Nanobody substitutions at the surface of a C-methyltransferase domain-containing protein

The target is a C-methyltransferase domain-containing protein from Candidatus Melainabacteria; the chain studied may be one domain of a longer protein. The binder is a nanobody, a single antibody domain that makes contact mainly through three loops, CDR1, CDR2 and CDR3. All structures and outcomes here are computed, not measured, so real binding may differ from what is described.

Target sequence: MYKTKEEILDYLRKTGFQKRLDKLIKKYKGQKVIIYGGGGIFFETILENYDLSGFNIIGLSDIRFKDNEEYKGFKTFAPASIKAQNPDVVLIATLESAIIEDYFEDELFPEHGKFKYEPFVQTSFIELIKALF

Starting nanobody sequence: QVQLQESGGGLVQAGGSLRLSCAASGSKISFLMMGWYRQAPGKEREQVAGIVGKDKTYYADSVKGRFTISRDNDTVYLQMNSLKPEDTAVYYCAAIEFDLYLGIFIDTYWGQGTQVTVSS

Modelled complex:
């Protein structure tokens, strides 16, 4: 479910992602942003269909990424290195951020320190359950 | 492969309580969105409750305040209090696996169902 770029794009349009994007760009204007989930098809779909130039994206992170590499023109960081980059916010670019938030809180933060995070995609849990079940 | 095993169904009088359990294996439960559905004879399957991560929960309006979904390690529970005859149904555990590498939900898994019967 939500396995193709076309399905993901339809979901983003249906849930009003453009309005969310506009709000986040305004909120974090001039601030250092890291995108988490940057190696996934969900973020790739966003990148291909929406203008992110209003953000100061200093890099991407993902469980698959290593430090000092490049993906889609962005510098990459391993999750363990996010705190060291001193981002003002980490935006979570996945369909459901709660799973990633738990990973941050339970596994990443105890060892590497805390950073601010916020969902890039704001998902109605009711709509998500209906779409997935 | 995620595997789901339900238990805890049965016969209970109205006003009583039951606790359903759904044991998940084959993936870390923290990477699953899990829920309970129910289907009564002649009716459509309906969502009852869901949980994702540690504590993000959903309840159908018909069960709010009476049912509580929770999780502990590899098991999701549905505590059902103040049961009514209209709660009579087969209850199914369902899970959707979140792929941490793709950042999307990929596969849906269903339990076999457990009968809950509430007598007046």
């Amino acid at each position: 479910m939500y396995k193709t770029k076309e399905e993901i794009l339809d979901y983003l349009r249906k849930t009003g992602f453009q309005k969310r994007l506009d709000k986040l760009i305004k909120k974090y204007k001039g601030q250092k942003v890291i995108i988490y989930g940057g190696g996934g098809i969900f973020f790739e779909t966003i990148l291909e269909n929406y203008d992110l130039s209003g953000f100061n994206i200093i890099g991407l992170s993902d469980i698959r990424f290593k430090d000092n590499e490049e993906y889609k023109g962005f510098k990459t960081f391993a999750p363990a290195s996010i705190k060291a980059q001193n981002p003002d916010v980490v935006l979570i670019a996945t369909l459901e951020s709660a799973i990633i938030e738990d990973y941050f809180e339970d596994e990443l933060f105890p060892e590497h320190g805390k950073f601010k995070y916020e969902p890039f995609v704001q998902t109605s849990f009711i709509e998500l359950i209906k779409a997935l079940f | 492969q995620v595997q789901l095993q339900e238990s805890g169904g049965g016969l209970v009088q109205a006003g009583g309580s039951l606790r359903l359990s759904c044991a998940a294996s084959g993936s870390k439960i923290s990477f699953l969105m899990m829920g309970w559905y129910r289907q009564a004879p002649g009716k459509e399957r309906e969502q009852v409750a869901g949980i994702v991560g540690k504590d993000k929960t959903y309840y159908a309006d018909s069960v709010k305040g009476r049912f509580t979904i929770s999780r502990d390690n590899d098991t999701v529970y549905l505590q059902m209090n103040s049961l009514k005859p209209e709660d009579t149904a087969v209850y199914y555990c369902a899970a959707i696996e979140f792929d941490l590498y793709l950042g999307i939900f990929i596969d849906t898994y269903w339990g076999q169902g457990t009968q809950v019967t509430v007598s007046s």

Both chains are numbered sequentially from their first residue, so nanobody numbers do not follow an antibody scheme.

The target site is largely apolar. One part is helical, with Ile99 and Ile100 beside the acidic residues Asp102, Asp106 and Glu107. Another lies near the end of the chain, where Phe125, Ile126, Leu128, Ile129, Leu132 and Phe133 cluster. Loops complete it: Met1 to Lys3, Gly39 and Gly40, Asp62 to Arg64, and Thr94 to Glu96. In the starting model, binder Phe98 and Phe105 (CDR3) cover apolar target residues, while binder Lys54 and Lys56 (CDR2) form salt bridges with target Asp106 and Glu96.

Each trial below is compared with the working design, the best design up to that point.

Trial 1. The substitutions are K54W in CDR2 and F98L in CDR3. Together they rank lower, and the working design is unchanged. Binder Lys54 had paired with target Asp106 and bonded through its backbone to Asp102; binder Phe98 had rested against target Thr94, Ile99 and Ile100. The new model is too uncertain for its contacts to be read. One likely factor is that tryptophan carries no positive charge to offer the two aspartates.

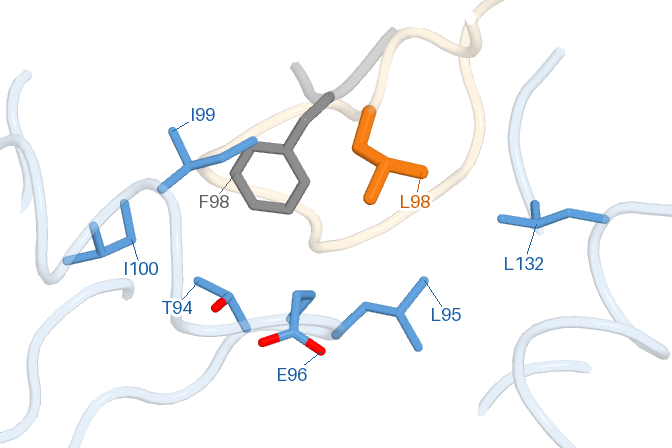
Close-up of F98L, with the old side chain gray, the new one orange and target residues, including Thr94, Ile99 and Ile100, blue. These views use one predicted model apiece and draw its polar contacts as dashes; a bond that most other predictions lack is treated as absent in the text.

Trial 2. The substitutions are F31M in CDR1 and F105L in CDR3. The pair scores level with the working design and is not carried forward. Binder Met31 touches target Ile99 only lightly, where Phe31 had sat firmly against it. Binder Leu105 keeps target Leu95 and reaches Met1, but gives up Glu96, Ile99, Leu128 and Leu132. Elsewhere, binder Tyr37 and Thr108 gain contact with target Leu132, which may offset part of that loss.

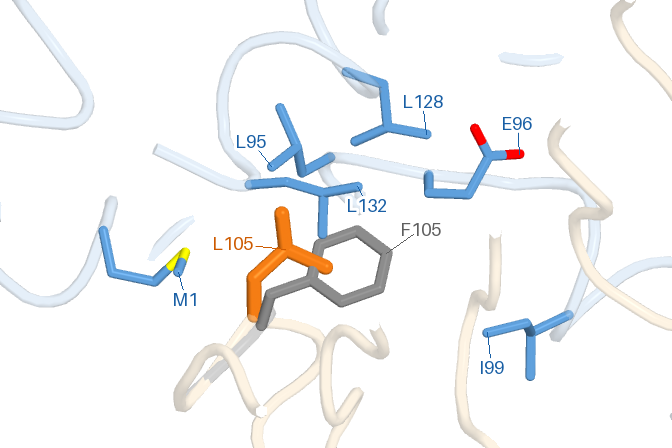
Close-up of F105L, with target residues including Met1, Leu95, Ile99, Leu128 and Leu132.

Trial 3. The substitutions are K54D in CDR2 and G103L in CDR3. Predicted affinity falls, and neither is kept. At position 54 the binder's positive charge becomes negative opposite target Asp102 and Asp106, so repulsion is a plausible cause. Binder Gly103 had only grazed target Thr94 and Leu95; the effect of leucine there cannot be judged, because the modelled placement is unreliable.

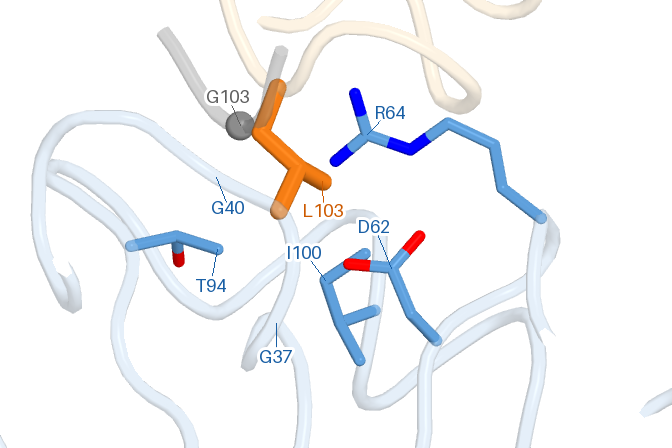
Close-up of G103L, with target residues including Gly37, Asp62, Arg64, Thr94 and Ile100.

Trial 4. The substitutions are F31R in CDR1 and L100M in CDR3. This design ranks higher and becomes the working design. Binder Leu100 had brushed target Ile63 and Ile100; Met100 now rests against Ile100 and Tyr103, perhaps because its longer side chain reaches further. Binder Arg31 has less contact with target Ile99 than Phe31 had, so its share in the gain is unclear. Binder Gly103 also forms a backbone-to-backbone hydrogen bond with target Leu95.

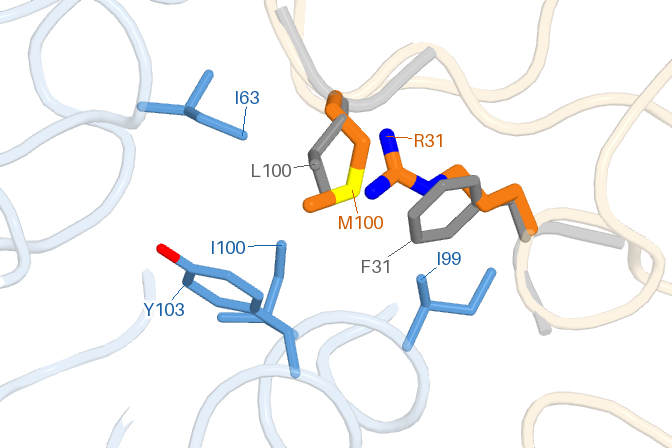
Close-up of L100M and F31R, with target residues Ile63, Ile99, Ile100 and Tyr103.

Trial 5. The substitutions are Y101Q and G103R, both in CDR3. The result is computed to be neither favorable nor unfavorable, and the working design stays. Binder Tyr101 had lain against target Arg64, whereas Gln101 makes only light contact there. Binder Arg103 loses the backbone bond to target Leu95 but gains a salt bridge with Asp62. It also sits near target Arg64, so attraction and repulsion between charges may roughly cancel.

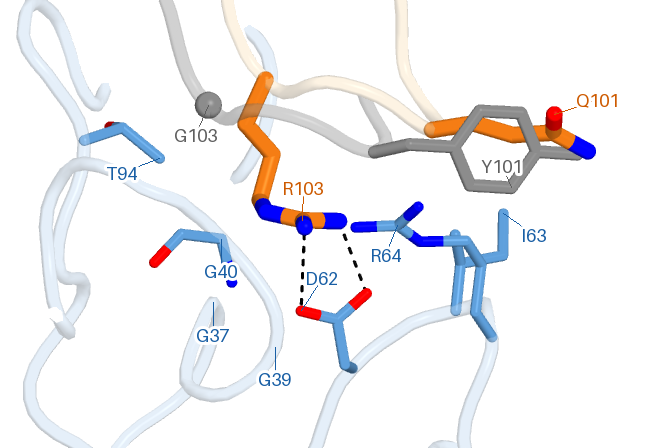
Close-up of G103R and Y101Q, with target residues including Asp62, Ile63, Arg64 and Thr94.

Trial 6. The substitutions are L32E in CDR1 and F105L in CDR3. The design scores below the working design and is set aside. Binder Glu32 moves closer to target Ile99 than Leu32 was, placing a charge against an apolar side chain, which may be costly. Binder Leu105 loses target Glu96 and Ile99, keeps Leu95 and Leu128, and adds Tyr2. Binder Val52 and Lys56 also lose their contact with target Phe125.

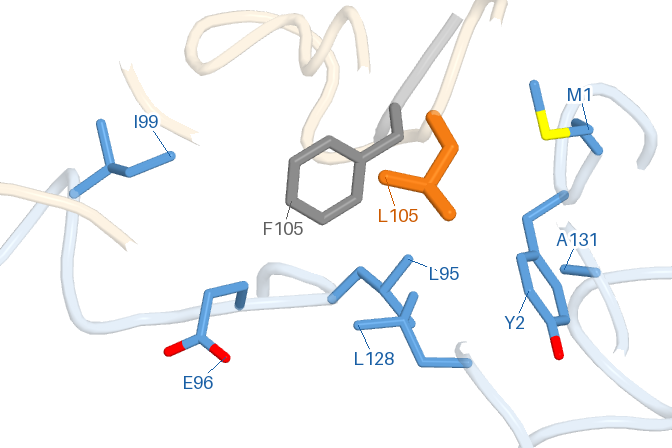
Close-up of F105L, with target residues including Tyr2, Leu95, Glu96, Ile99 and Leu128.

Trial 7. The substitutions are F98M and T108D, both in CDR3. They are computed to be unfavorable, and the working design is unchanged. Binder Phe98 had contacted target Thr94, Ile99 and Ile100; Met98 keeps only Ile99 of these and adds Glu96. Losing the broad aromatic ring is a possible reason. Binder Asp108 shifts from a light touch on target Leu132 to one on Met1, and its separate effect is unknown.

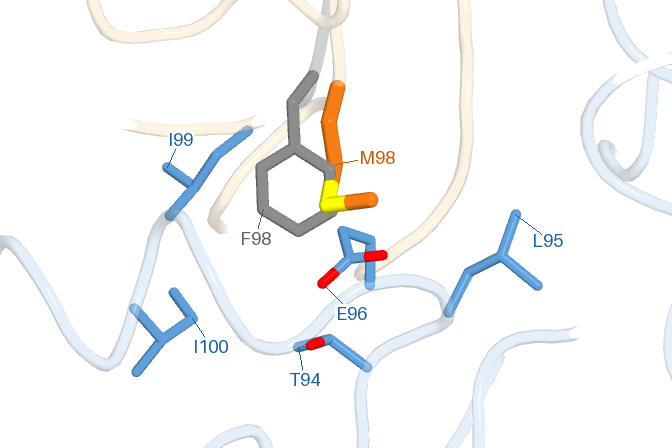
Close-up of F98M, with target residues including Thr94, Glu96, Ile99 and Ile100.

Trial 8. The substitutions are F105S and D107K, both in CDR3. The pair ranks lower and is not adopted. Binder Phe105 had covered target Leu95, Glu96, Ile99 and Leu128, but Ser105 reaches only Met1. A small polar side chain probably cannot fill the space left by phenylalanine. Binder Asp107 had lightly touched target Lys3, and Lys107 has no lasting contact with the target.

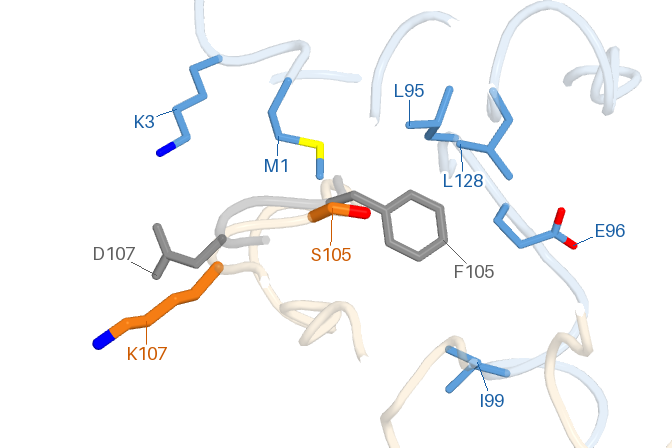
Close-up of F105S and D107K, with target residues including Met1, Lys3, Leu95, Ile99 and Leu128.

Trial 9. The substitutions are I104W and I106W, both in CDR3. Predicted affinity falls, so both isoleucines remain. Binder Trp104 keeps target Lys3 and Phe42, exchanging Ile41 for Leu95. Binder Ile106 had formed a backbone hydrogen bond to target Lys3; Trp106 bonds backbone-to-backbone with Met1 instead and leans on Leu95 and Leu132. The contacts are rearranged rather than lost, so they do not explain the lower rank.

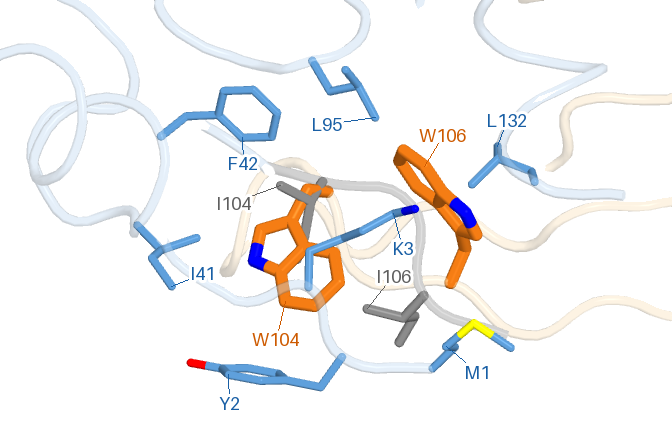
Close-up of I104W and I106W, with target residues including Met1, Lys3, Ile41, Phe42 and Leu132.

Trial 10. The substitutions are K54N in CDR2 and I96L in CDR3. This design ranks on a par with the working design, which is retained. Binder Asn54 loses the salt bridge with target Asp106 but keeps the backbone bond to Asp102, and its side chain hydrogen-bonds to both aspartates. That polar replacement may make up for the missing charge. Binder Leu96 rests on target Leu132, as Ile96 did.

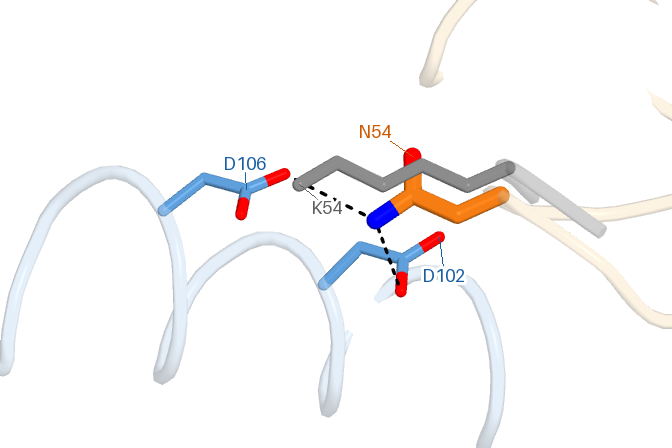
Close-up of K54N, with target residues Asp102 and Asp106.

Trial 11. The substitutions are M33L in CDR1 and K54L in CDR2. The design ranks far lower, and the working design stands. Binder Met33 had packed against target Leu128 and Leu132, and Lys54 had engaged Asp102 and Asp106. No dependable model of the new contacts emerges. Leucine at 54 can neither pair with nor hydrogen-bond to the aspartates through its side chain, a likely contributor, though the part played by M33L remains unknown.

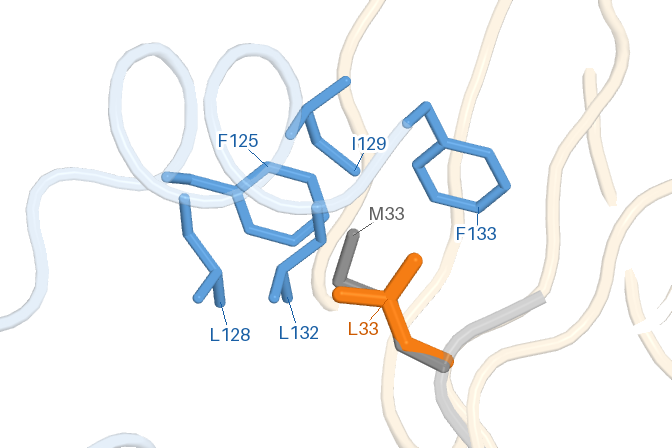
Close-up of M33L, with target residues Phe125, Leu128, Ile129, Leu132 and Phe133.

Trial 12. The substitutions are Y101E and I106T, both in CDR3. Predicted affinity rises, and the pair enters the working design. Binder Tyr101 had rested on target Arg64; Glu101 does so too, adds Ile63 and forms a backbone hydrogen bond to Arg64. Its negative charge beside the positive arginine plausibly helps. Binder Thr106 keeps the backbone bond to target Lys3 that Ile106 had made.

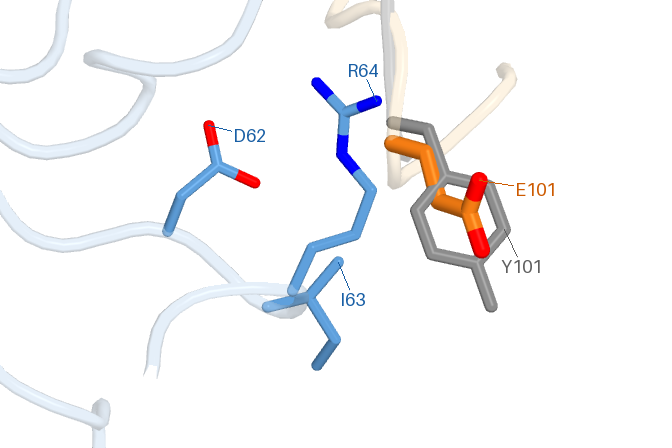
Close-up of Y101E, with target residues Asp62, Ile63 and Arg64.

Trial 13. The substitutions are T57F in CDR2 and L102Y in CDR3. The score is essentially unchanged, and neither is carried forward. Binder Phe57 grazes target Phe125 just as Thr57 did, so the larger ring brings no clear new contact. Binder Leu102 had lightly touched target Gly40, Ile41 and Phe42, while Tyr102 turns to Arg64. One set of contacts seems to replace another.

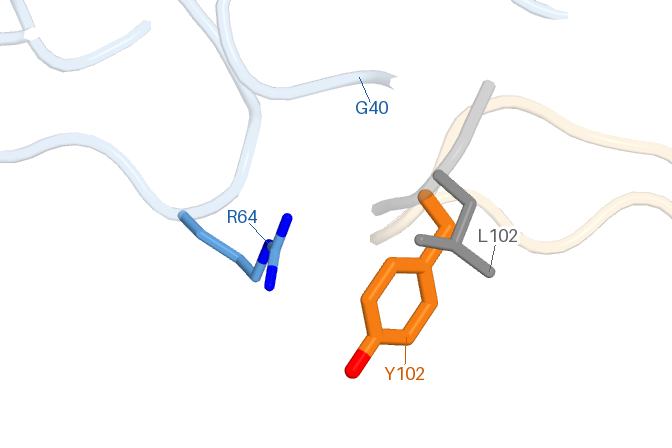
Close-up of L102Y, with target residues Gly40 and Arg64.

Trial 14. The substitutions are Y58D in CDR2 and M100L in CDR3, the latter restoring the starting residue. Together they score below the working design, which is kept. Binder Tyr58 had touched target Phe125 and Ile129; Asp58 touches Phe125 and Ile126, where its charge is poorly matched to apolar neighbors. Binder Leu100 loses target Tyr103 and holds Ile63 and Ile100 only loosely. Either change could contribute to the result.

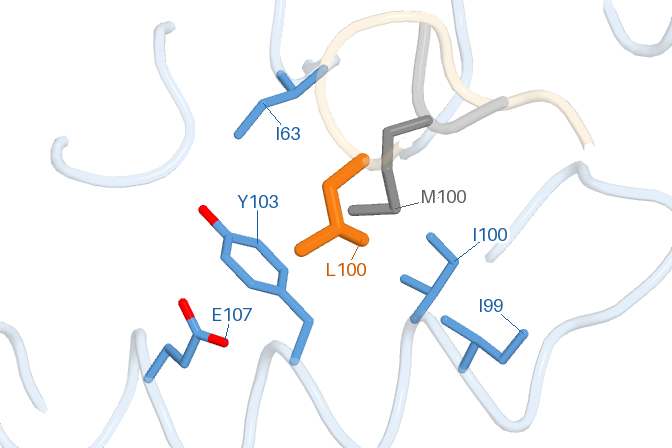
Close-up of M100L, with target residues including Ile63, Ile99, Ile100 and Tyr103.

Trial 15. The substitutions are I96V and T108S, both in CDR3. They are computed to be favorable and become part of the working design. Binder Ile96 had contacted target Met1 and Leu132; Val96 keeps Leu132 and exchanges Met1 for Phe133. Binder Thr108 had rested on target Phe133, whereas Ser108 only skims Leu132. Both side chains become slightly smaller, but the contacts do not show why this helps.

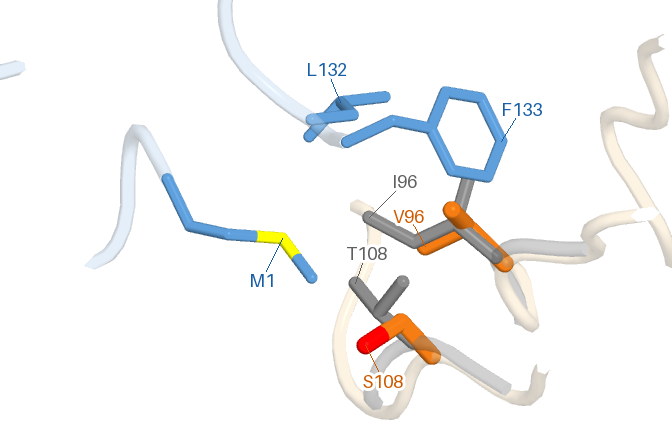
Close-up of I96V and T108S, with target residues Met1, Leu132 and Phe133.

Trial 16. The substitutions are S30P in CDR1 and I51Y in CDR2. The design ranks lower and is not adopted. Binder Ser30 and Ile51 had each made slight contact, with target Ile99 and Phe125 respectively, and the replacements make none that lasts. Nearby, binder Val52 loses target Ile99, and binder Tyr58 loses Ile126 and Ile129. This loss of apolar contact may outweigh new contacts from binder Arg31 to target Ile99 and Tyr103.

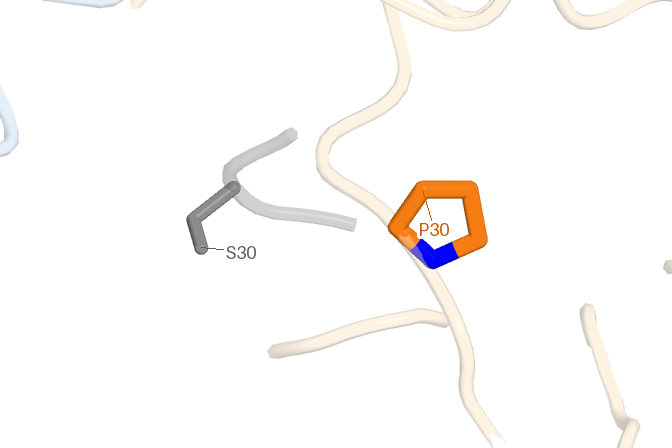
Close-up of S30P, with the old binder laid onto the new pose and no target residue near enough to be drawn.

Trial 17. The substitutions are Y58M in CDR2 and V96A in CDR3. This version scores above its predecessor and becomes the working design. Binder Met58 keeps target Phe125 and Ile126 but releases Ile129; unlike aspartate, it is uncharged and suits these apolar neighbors. Binder Ala96 still touches target Leu132 and Phe133, as Val96 did. Binder Ile104 and Ser108 also gain contact with target Phe42 and Phe133, though the two substitutions cannot be credited separately.

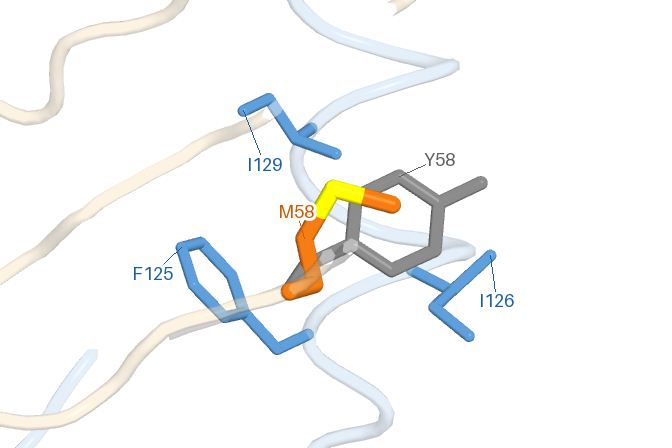
Close-up of Y58M, with target residues Phe125, Ile126 and Ile129.

Trial 18. The substitutions are L32R in CDR1 and Y109K in CDR3. The pair is computed to be unfavorable, and the working design stays as it was. Binder Arg32 and Lys109 touch target Ile99 and Phe133 as lightly as Leu32 and Tyr109 did. Each puts a positive charge near an apolar target residue, a possible penalty. Binder Thr106 also loses its backbone bond to target Lys3, and Ala96 its contact with Leu132.

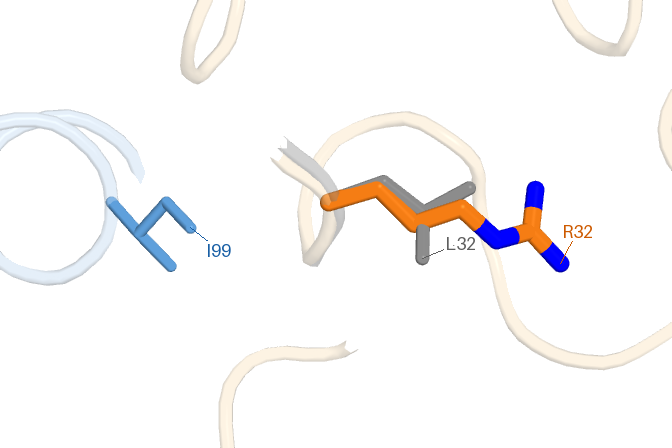
Close-up of L32R, with target residue Ile99.

The best design overall is therefore the one from trial 17, which ranks far higher than the starting nanobody. It combines F31R, Y58M, I96A, L100M, Y101E, I106T and T108S. In its confident final model, binder Arg31 forms a salt bridge with target Glu107, and binder Glu101 forms one with target Arg64.

Final nanobody sequence: QVQLQESGGGLVQAGGSLRLSCAASGSKISRLMMGWYRQAPGKEREQVAGIVGKDKTMYADSVKGRFTISRDNDTVYLQMNSLKPEDTAVYYCAAAEFDMELGIFTDSYWGQGTQVTVSS

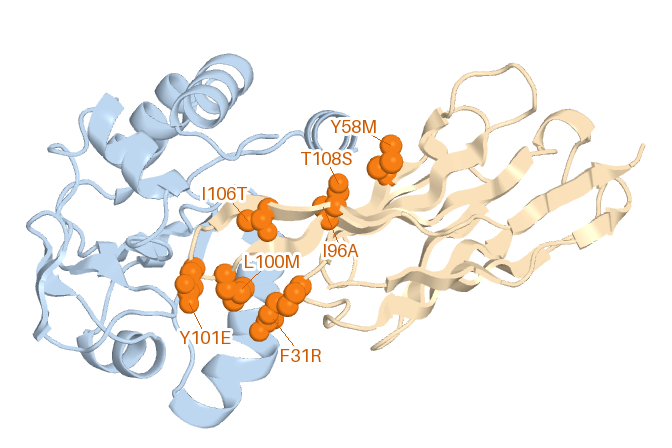
The whole final complex, with the target pale blue, the binder pale orange and the side chains that differ from the start shown as orange spheres.

What this target wants from a binder, as the predictions have it, is apolar cover framed by well-placed charge. At binder position 54, facing target Asp102 and Asp106, they favor lysine; asparagine holds level, while tryptophan, aspartate and leucine all appear in lower-ranking pairs. Binder position 101, beside target Arg64, favors glutamate, and arginine at 31 can meet target Glu107.

For apolar cover, the predictions favor phenylalanine at binder position 98, against target Ile99 and Ile100, and at 105, against Leu95 and Ile99. Leucine at 105 gives mixed results, and serine ranks lower. Methionine suits position 100, near target Ile100 and Tyr103, and position 58, near Phe125 and Ile126. At position 96, beside target Leu132 and Phe133, the smaller valine and then alanine accompany gains.

The predictions advise against charge at binder position 32, near target Ile99, and against paired tryptophans at 104 and 106, where the backbone bond from 106 to target Lys3 is worth keeping. Because every trial changes two positions at once, these preferences remain inferences, best tested one substitution at a time.